# Substitutions in a minibinder against OsmC

The binder covered a largely helical surface near the N terminus of osmotically inducible protein OsmC from Burkholderiales. Hydrophobic side chains lay among basic ones there, beside loops bearing acidic residues.

Target sequence: MDAQDHIRNAFSRMAHVFAKKPEAAQDTSVMRARVVEGLHCEAQEGDWRFSIDMPVEGGGIGAGPTPGVHGRAALASCLAIGYSIFLARAGIGVRSLEVEVAADYDNRGLLGMEGVYPAYLGVRHTLYLEAEATPEQLEPVLAEARRCSPYLHVFADPQPLQGSVVYGPRG

Starting design, a 75-residue minibinder with two helices: GREERIAELKAELAALEEQFEAVMDEWIREKKKARKKGFSDNQVMKATSELFKEAVELAEQIDAVEAQLDVLEGL

This is the structural model for those sequences.
Amino acid sequence: MDAQDHIRNAFSRMAHVFAKKPEAAQDTSVMRARVVEGLHCEAQEGDWRFSIDMPVEGGGIGAGPTPGVHGRAALASCLAIGYSIFLARAGIGVRSLEVEVAADYDNRGLLGMEGVYPAYLGVRHTLYLEAEATPEQLEPVLAEARRCSPYLHVFADPQPLQGSVVYGPRG
Amino acid sequence: GREERIAELKAELAALEEQFEAVMDEWIREKKKARKKGFSDNQVMKATSELFKEAVELAEQIDAVEAQLDVLEGL
């Protein structure tokens, strides 16, 4: 079984079950980032563990990629995976697939400097695709992938967001 | 006859639907339990893989019986 067959079969099975029992498709995931020293964070979700840090010039020790690297990686990979899924479901062979994400920002916002917006000023995404179909055949498949992309929506739309502070030792 | 066949398929469908609901309720419970332990997506899927496989099989059987009923009942 090739990679596209695996993708199609997995999505068919999920679609079958979740169409009959939609509440089963709902879930909650928890990530924790703990400062271990300076700015160096140890991030953990289940058995996934990795370091996040800042460069030395930014007050870190370079022990891992910055939060920005992870954020841009999340969008780029979510799009790349989504395109791959929808092309596989459409039976369209793929020779190469890459998503580039470019984000513009001003670091003065992080520094708290007055009048400087701290979030991205703009975000662009580009799909580089070699596939065994014409652009006309591809366009509806790619559009559906974007419509269903979780991280494209996370970047494009405000999310309900709640914050809280709990003082004292965790344990 | 045809009417007897339809009755048999409807009984089979009801039984499959009951089994599917029971398996899915158990799957949801096990998934929530795994998440409370802090499990990642991969760990949750591993812990619940047999229940999910069973659910898929039941869903496929339900669809097959429904298709037969559609033919016999004239759509």

All structures and binding outcomes came from computation, not measurement. Each variant was compared with the baseline, the best design up to that point.

## F to N at position 20, W to Y at position 27

Together, these first-helix substitutions were predicted to leave binding about the same, and neither was kept. Binder F20 had rested against target K20 and K21, whereas asparagine only grazed K20. Tyrosine retained the tryptophan's contact with target A24 but not F18. The contacts did not explain why these losses were tolerated.

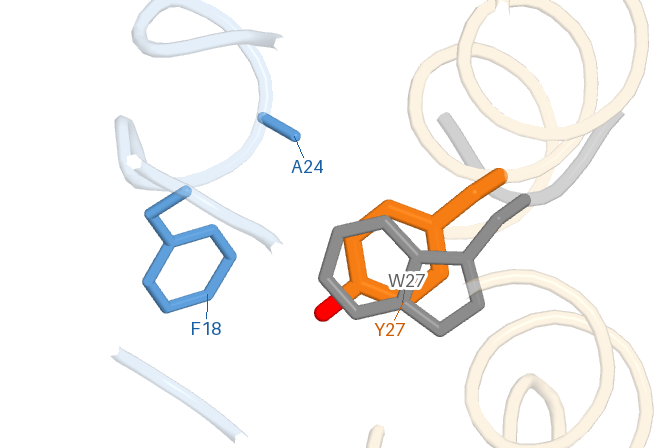
W to Y at position 27 beside target F18 and A24, with the old side chain gray, the new one orange and target residues blue. These views use one predicted model apiece and draw its polar contacts as dashes; the description keeps to bonds found in a majority of the models.

## D to T at position 63

This second-helix substitution made little difference to predicted binding and was dropped. Aspartate had hydrogen-bonded to target H16 and formed a salt bridge with K20. Threonine hydrogen-bonded to both, while binder E66 paired with the lysine, perhaps compensating for the lost charge.

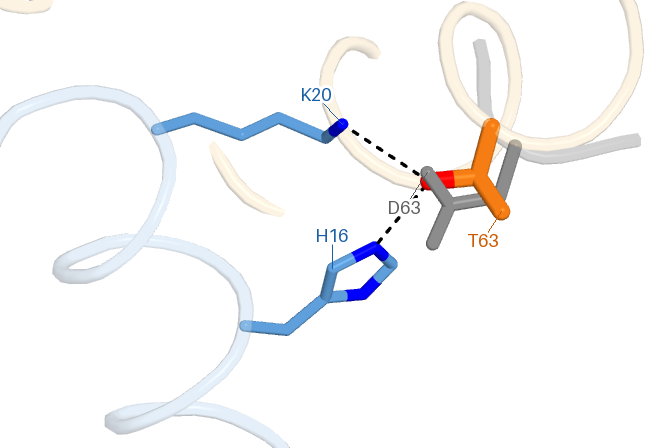
D to T at position 63, with target H16 and K20.

## F to W at position 52

Tryptophan at this second-helix site was predicted to boost binding, and the variant became the baseline. Phenylalanine had touched target R13, M14 and V17; tryptophan lay against M14, V17 and F18. Its broader ring probably covered this hydrophobic patch better, although binder W27 lost contact with F18 and binder V56 with V17. Binder K31 also gained a salt bridge to target D27.

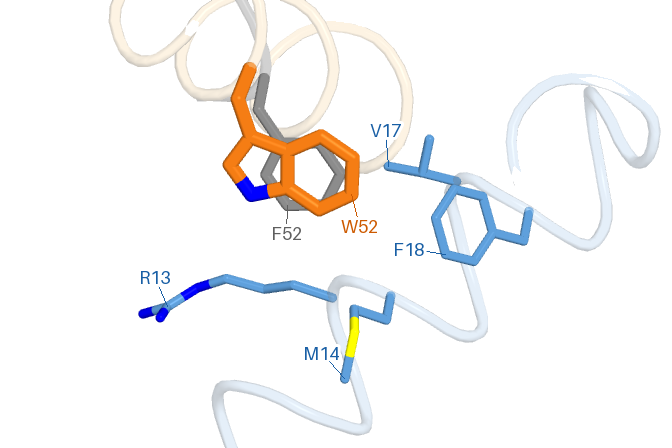
F to W at position 52, with target R13, M14, V17 and F18.

## Q to M at position 43, D to E at position 63

The pair was predicted to diminish binding sharply and was discarded. No reliable complex emerged. Binder Q43, in the second helix, had hydrogen-bonded to the backbone of target D47, which methionine's side chain could not do in the same way. Glutamate kept the charge that paired with target K20 but lengthened its reach. Either substitution could have been responsible.

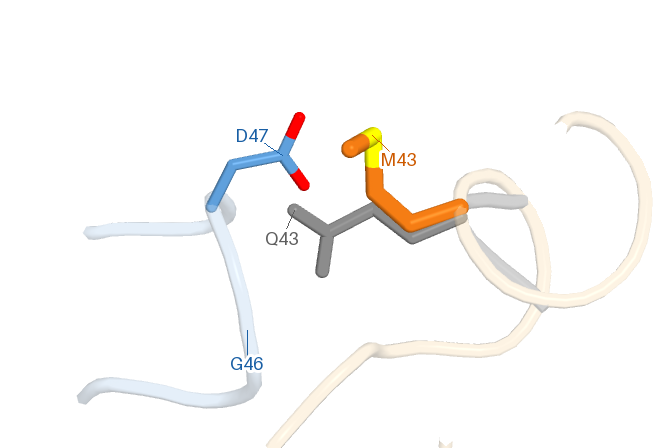
Q to M at position 43, with target G46 and D47.

## A to E at position 7

Predicted binding was essentially unchanged, so the baseline stood. Neither alanine nor glutamate at this first-helix position made lasting contact with the target.

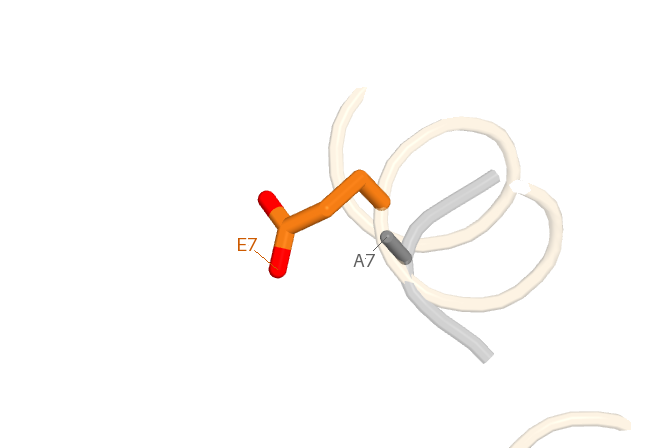
A to E at position 7, with no target residue near enough to draw.

## F to L at position 20

Leucine was predicted to diminish binding and was not kept. Phenylalanine had lain against target V17, K20 and K21, and the variant could not be placed on the target with confidence. Simple loss of the ring was an incomplete explanation, since asparagine had been tolerated here alongside binder Y27.

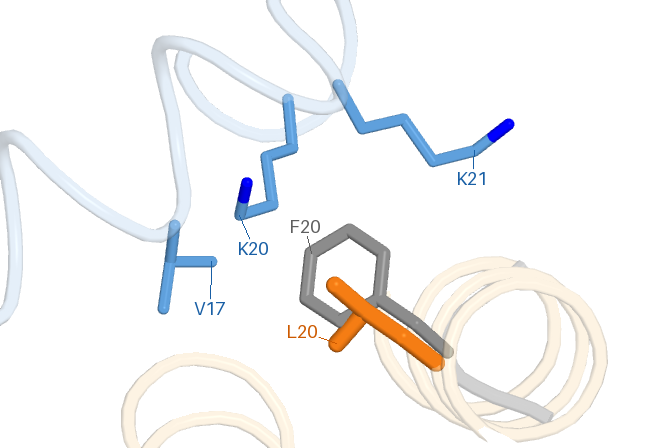
F to L at position 20, with target V17, K20 and K21.

## K to D at position 53, E to Y at position 60

These second-helix substitutions were jointly predicted to boost binding, and both were carried forward. Neither original residue had engaged the target consistently. Now binder D53 formed a salt bridge with target R13, while binder Y60 hydrogen-bonded to target S12 and leaned against H16. Both charge pairing and added aromatic surface plausibly helped, but their contributions could not be separated.

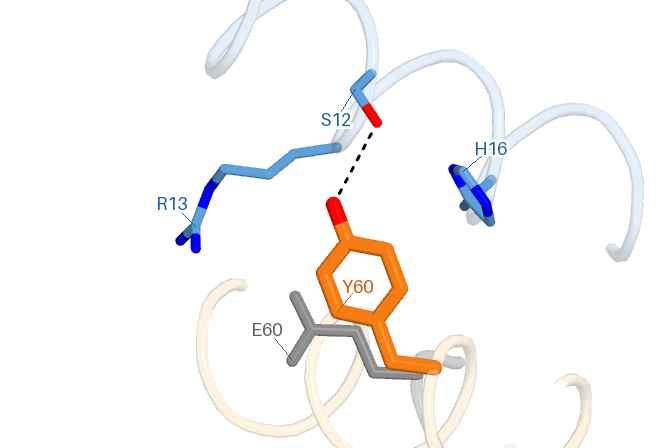
E to Y at position 60, with target S12, R13 and H16.

## V to Y at position 56

This substitution was predicted to diminish binding, and valine stayed. Valine had fitted against target R13 and V17, but tyrosine touched only R13. Binder Y60, one helical turn away, also lost its contacts with target S12 and H16, suggesting that the bulky ring crowded its neighbor.

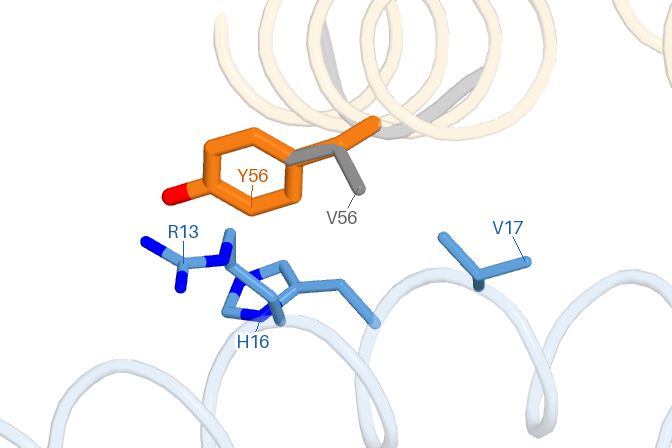
V to Y at position 56, with target R13, H16 and V17.

## M to F at position 24, V to Q at position 56

Combined, these were predicted to diminish binding greatly, and both were discarded. Binder M24, in the first helix, had touched target V17 and K21, while binder V56 met R13 and V17. The variant gave no dependable binding arrangement. A rigid ring and a polar amide might each have fitted poorly around target V17.

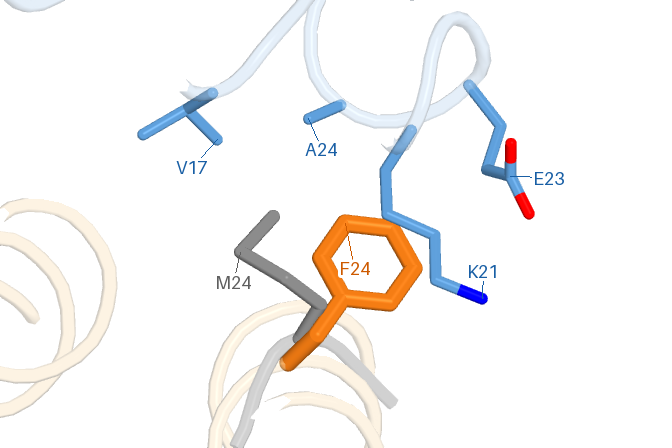
M to F at position 24, with target V17, K21, E23 and A24.

## M to A at position 24

Alanine was predicted to boost binding and entered the baseline. It gave up methionine's contact with target V17 but still touched K21. Binder I28 gained contact with target E23, although binder D25 also came near that acidic residue. A smaller side chain may have let the helix settle more comfortably against the target.

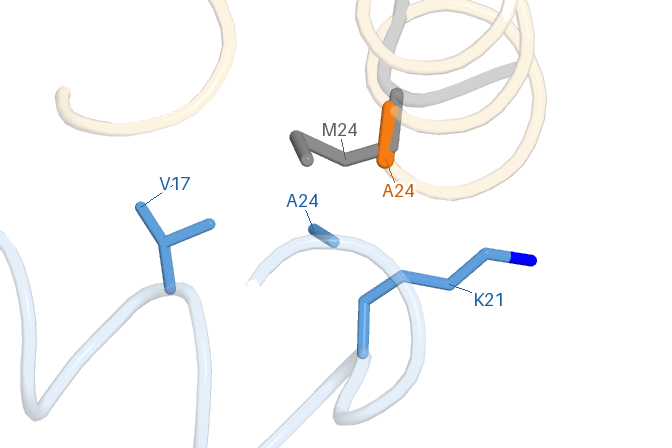
M to A at position 24, with target V17, K21 and A24.

## A to V at position 47

Valine had no appreciable effect on predicted binding and was not retained. Like alanine, it formed no persistent target contact from this second-helix site.

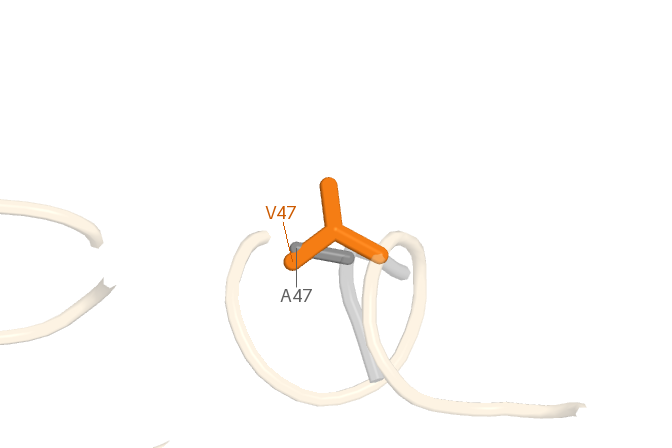
A to V at position 47, with no target residue near enough to draw.

## F to L at position 20, D to E at position 25, D to G at position 63

This combination was predicted to diminish binding steeply, leaving the baseline in place. Leucine touched target K20 but lost V17 and K21. Glutamate, in the first helix, preserved the salt bridge to target K21 yet remained near the negative E23. Glycine, which tends to destabilize helices, gave up the bonds to target H16 and K20. Leucine had been unfavorable alone, but each substitution's share here was unresolved.

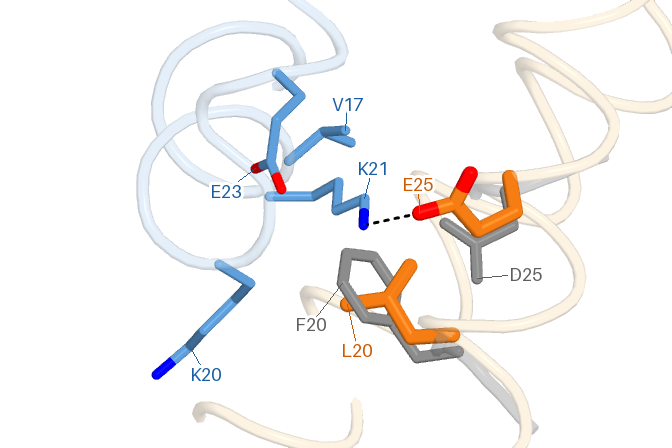
F to L at position 20 and D to E at position 25, with target V17, K20, K21 and E23.

## D to N at position 25, W to Y at position 27, E to L at position 66

The three together were predicted to boost binding and formed the new baseline. Asparagine replaced the salt bridge to target K21 with a hydrogen bond, removing a negative charge near target E23. Tyrosine maintained contact with target A24, and leucine, in the second helix, lost glutamate's marginal contact with target K20. Relief of repulsion was a plausible cause, though no variant isolated it.

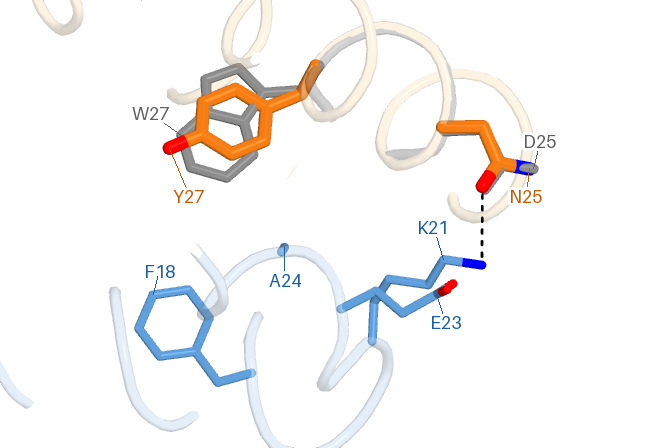
D to N at position 25 and W to Y at position 27, with target F18, K21, E23 and A24.

## A to E at position 24

Glutamate was predicted to diminish binding severely, so alanine remained. Both touched target K21, but glutamate formed no salt bridge with it, and binder Y60 lost contact with target R13. An unpaired charge was probably costly where nonpolar alanine and methionine had been accommodated.

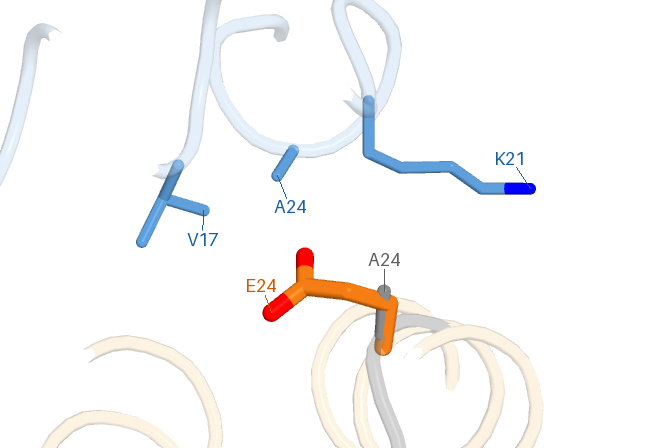
A to E at position 24, with target V17, K21 and A24.

## N to Q at position 25, W to V at position 52

These substitutions were predicted to diminish binding substantially and were set aside. Glutamine lost asparagine's hydrogen bond to target K21, only brushing K21 and E23. Valine skimmed target R13 and M14, whereas tryptophan had covered M14, V17 and F18. Binder A59, Y60 and D63 also lost contacts. Uncovering the hydrophobic patch likely mattered, though glutamine could have contributed.

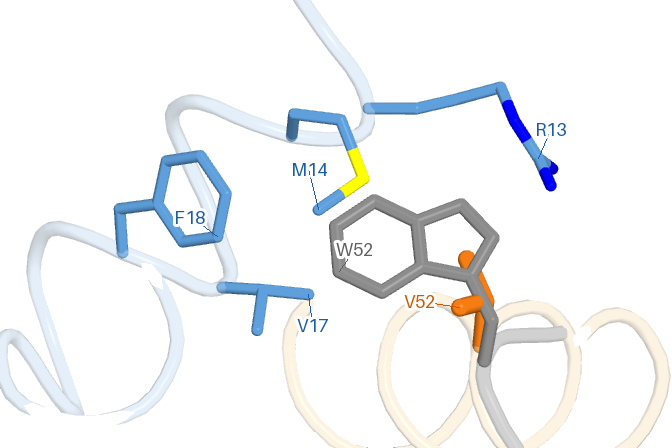
W to V at position 52, with target R13, M14, V17 and F18.

## R to G at position 35

Glycine at this first-helix position was predicted to diminish binding and was not adopted. Arginine had lain against target D27 and formed a salt bridge with it; glycine made no sustained contact. Binder K31 took up pairing with D27, apparently without making up for the lost side chain or glycine's greater flexibility.

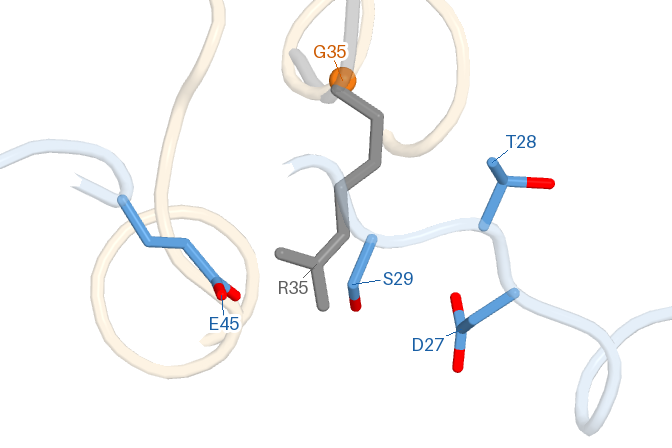
R to G at position 35, with target D27, T28, S29 and E45.

## The final design

The best design was the baseline that gained N25, Y27 and L66, having inherited A24, W52, D53 and Y60. Its interface was confidently modelled, and the accumulated substitutions were predicted to boost binding greatly over the start.

Final sequence: GREERIAELKAELAALEEQFEAVANEYIREKKKARKKGFSDNQVMKATSELWDEAVELAYQIDAVLAQLDVLEGL

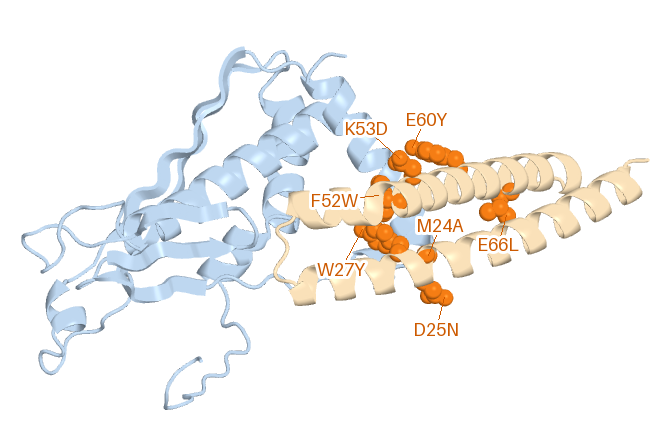
The final complex, with the target pale blue, the binder pale orange and side chains differing from the start shown as orange spheres.

## What the target wanted

The predictions favored a large aromatic at binder position 52, over target M14, V17 and F18, with small, nonpolar residues nearby: alanine at 24 and valine at 56. Phenylalanine at 20 fared better than leucine, although asparagine was tolerated in one combination.

Around this center, they favored complementary polar groups. Binder D53 and Y60, supported as a pair, engaged target S12, R13 and H16, and binder R35 paired with target D27. Position 63 accepted aspartate or threonine facing target H16 and K20. Neutral N25 between target K21 and E23, and Q43 against the target D47 backbone, also belonged to the best design, though neither was tested alone.

The substitutions to avoid, by these predictions, were leucine at binder position 20, glutamate at 24, glycine at 35 and tyrosine at 56, with valine at 52 also suspect.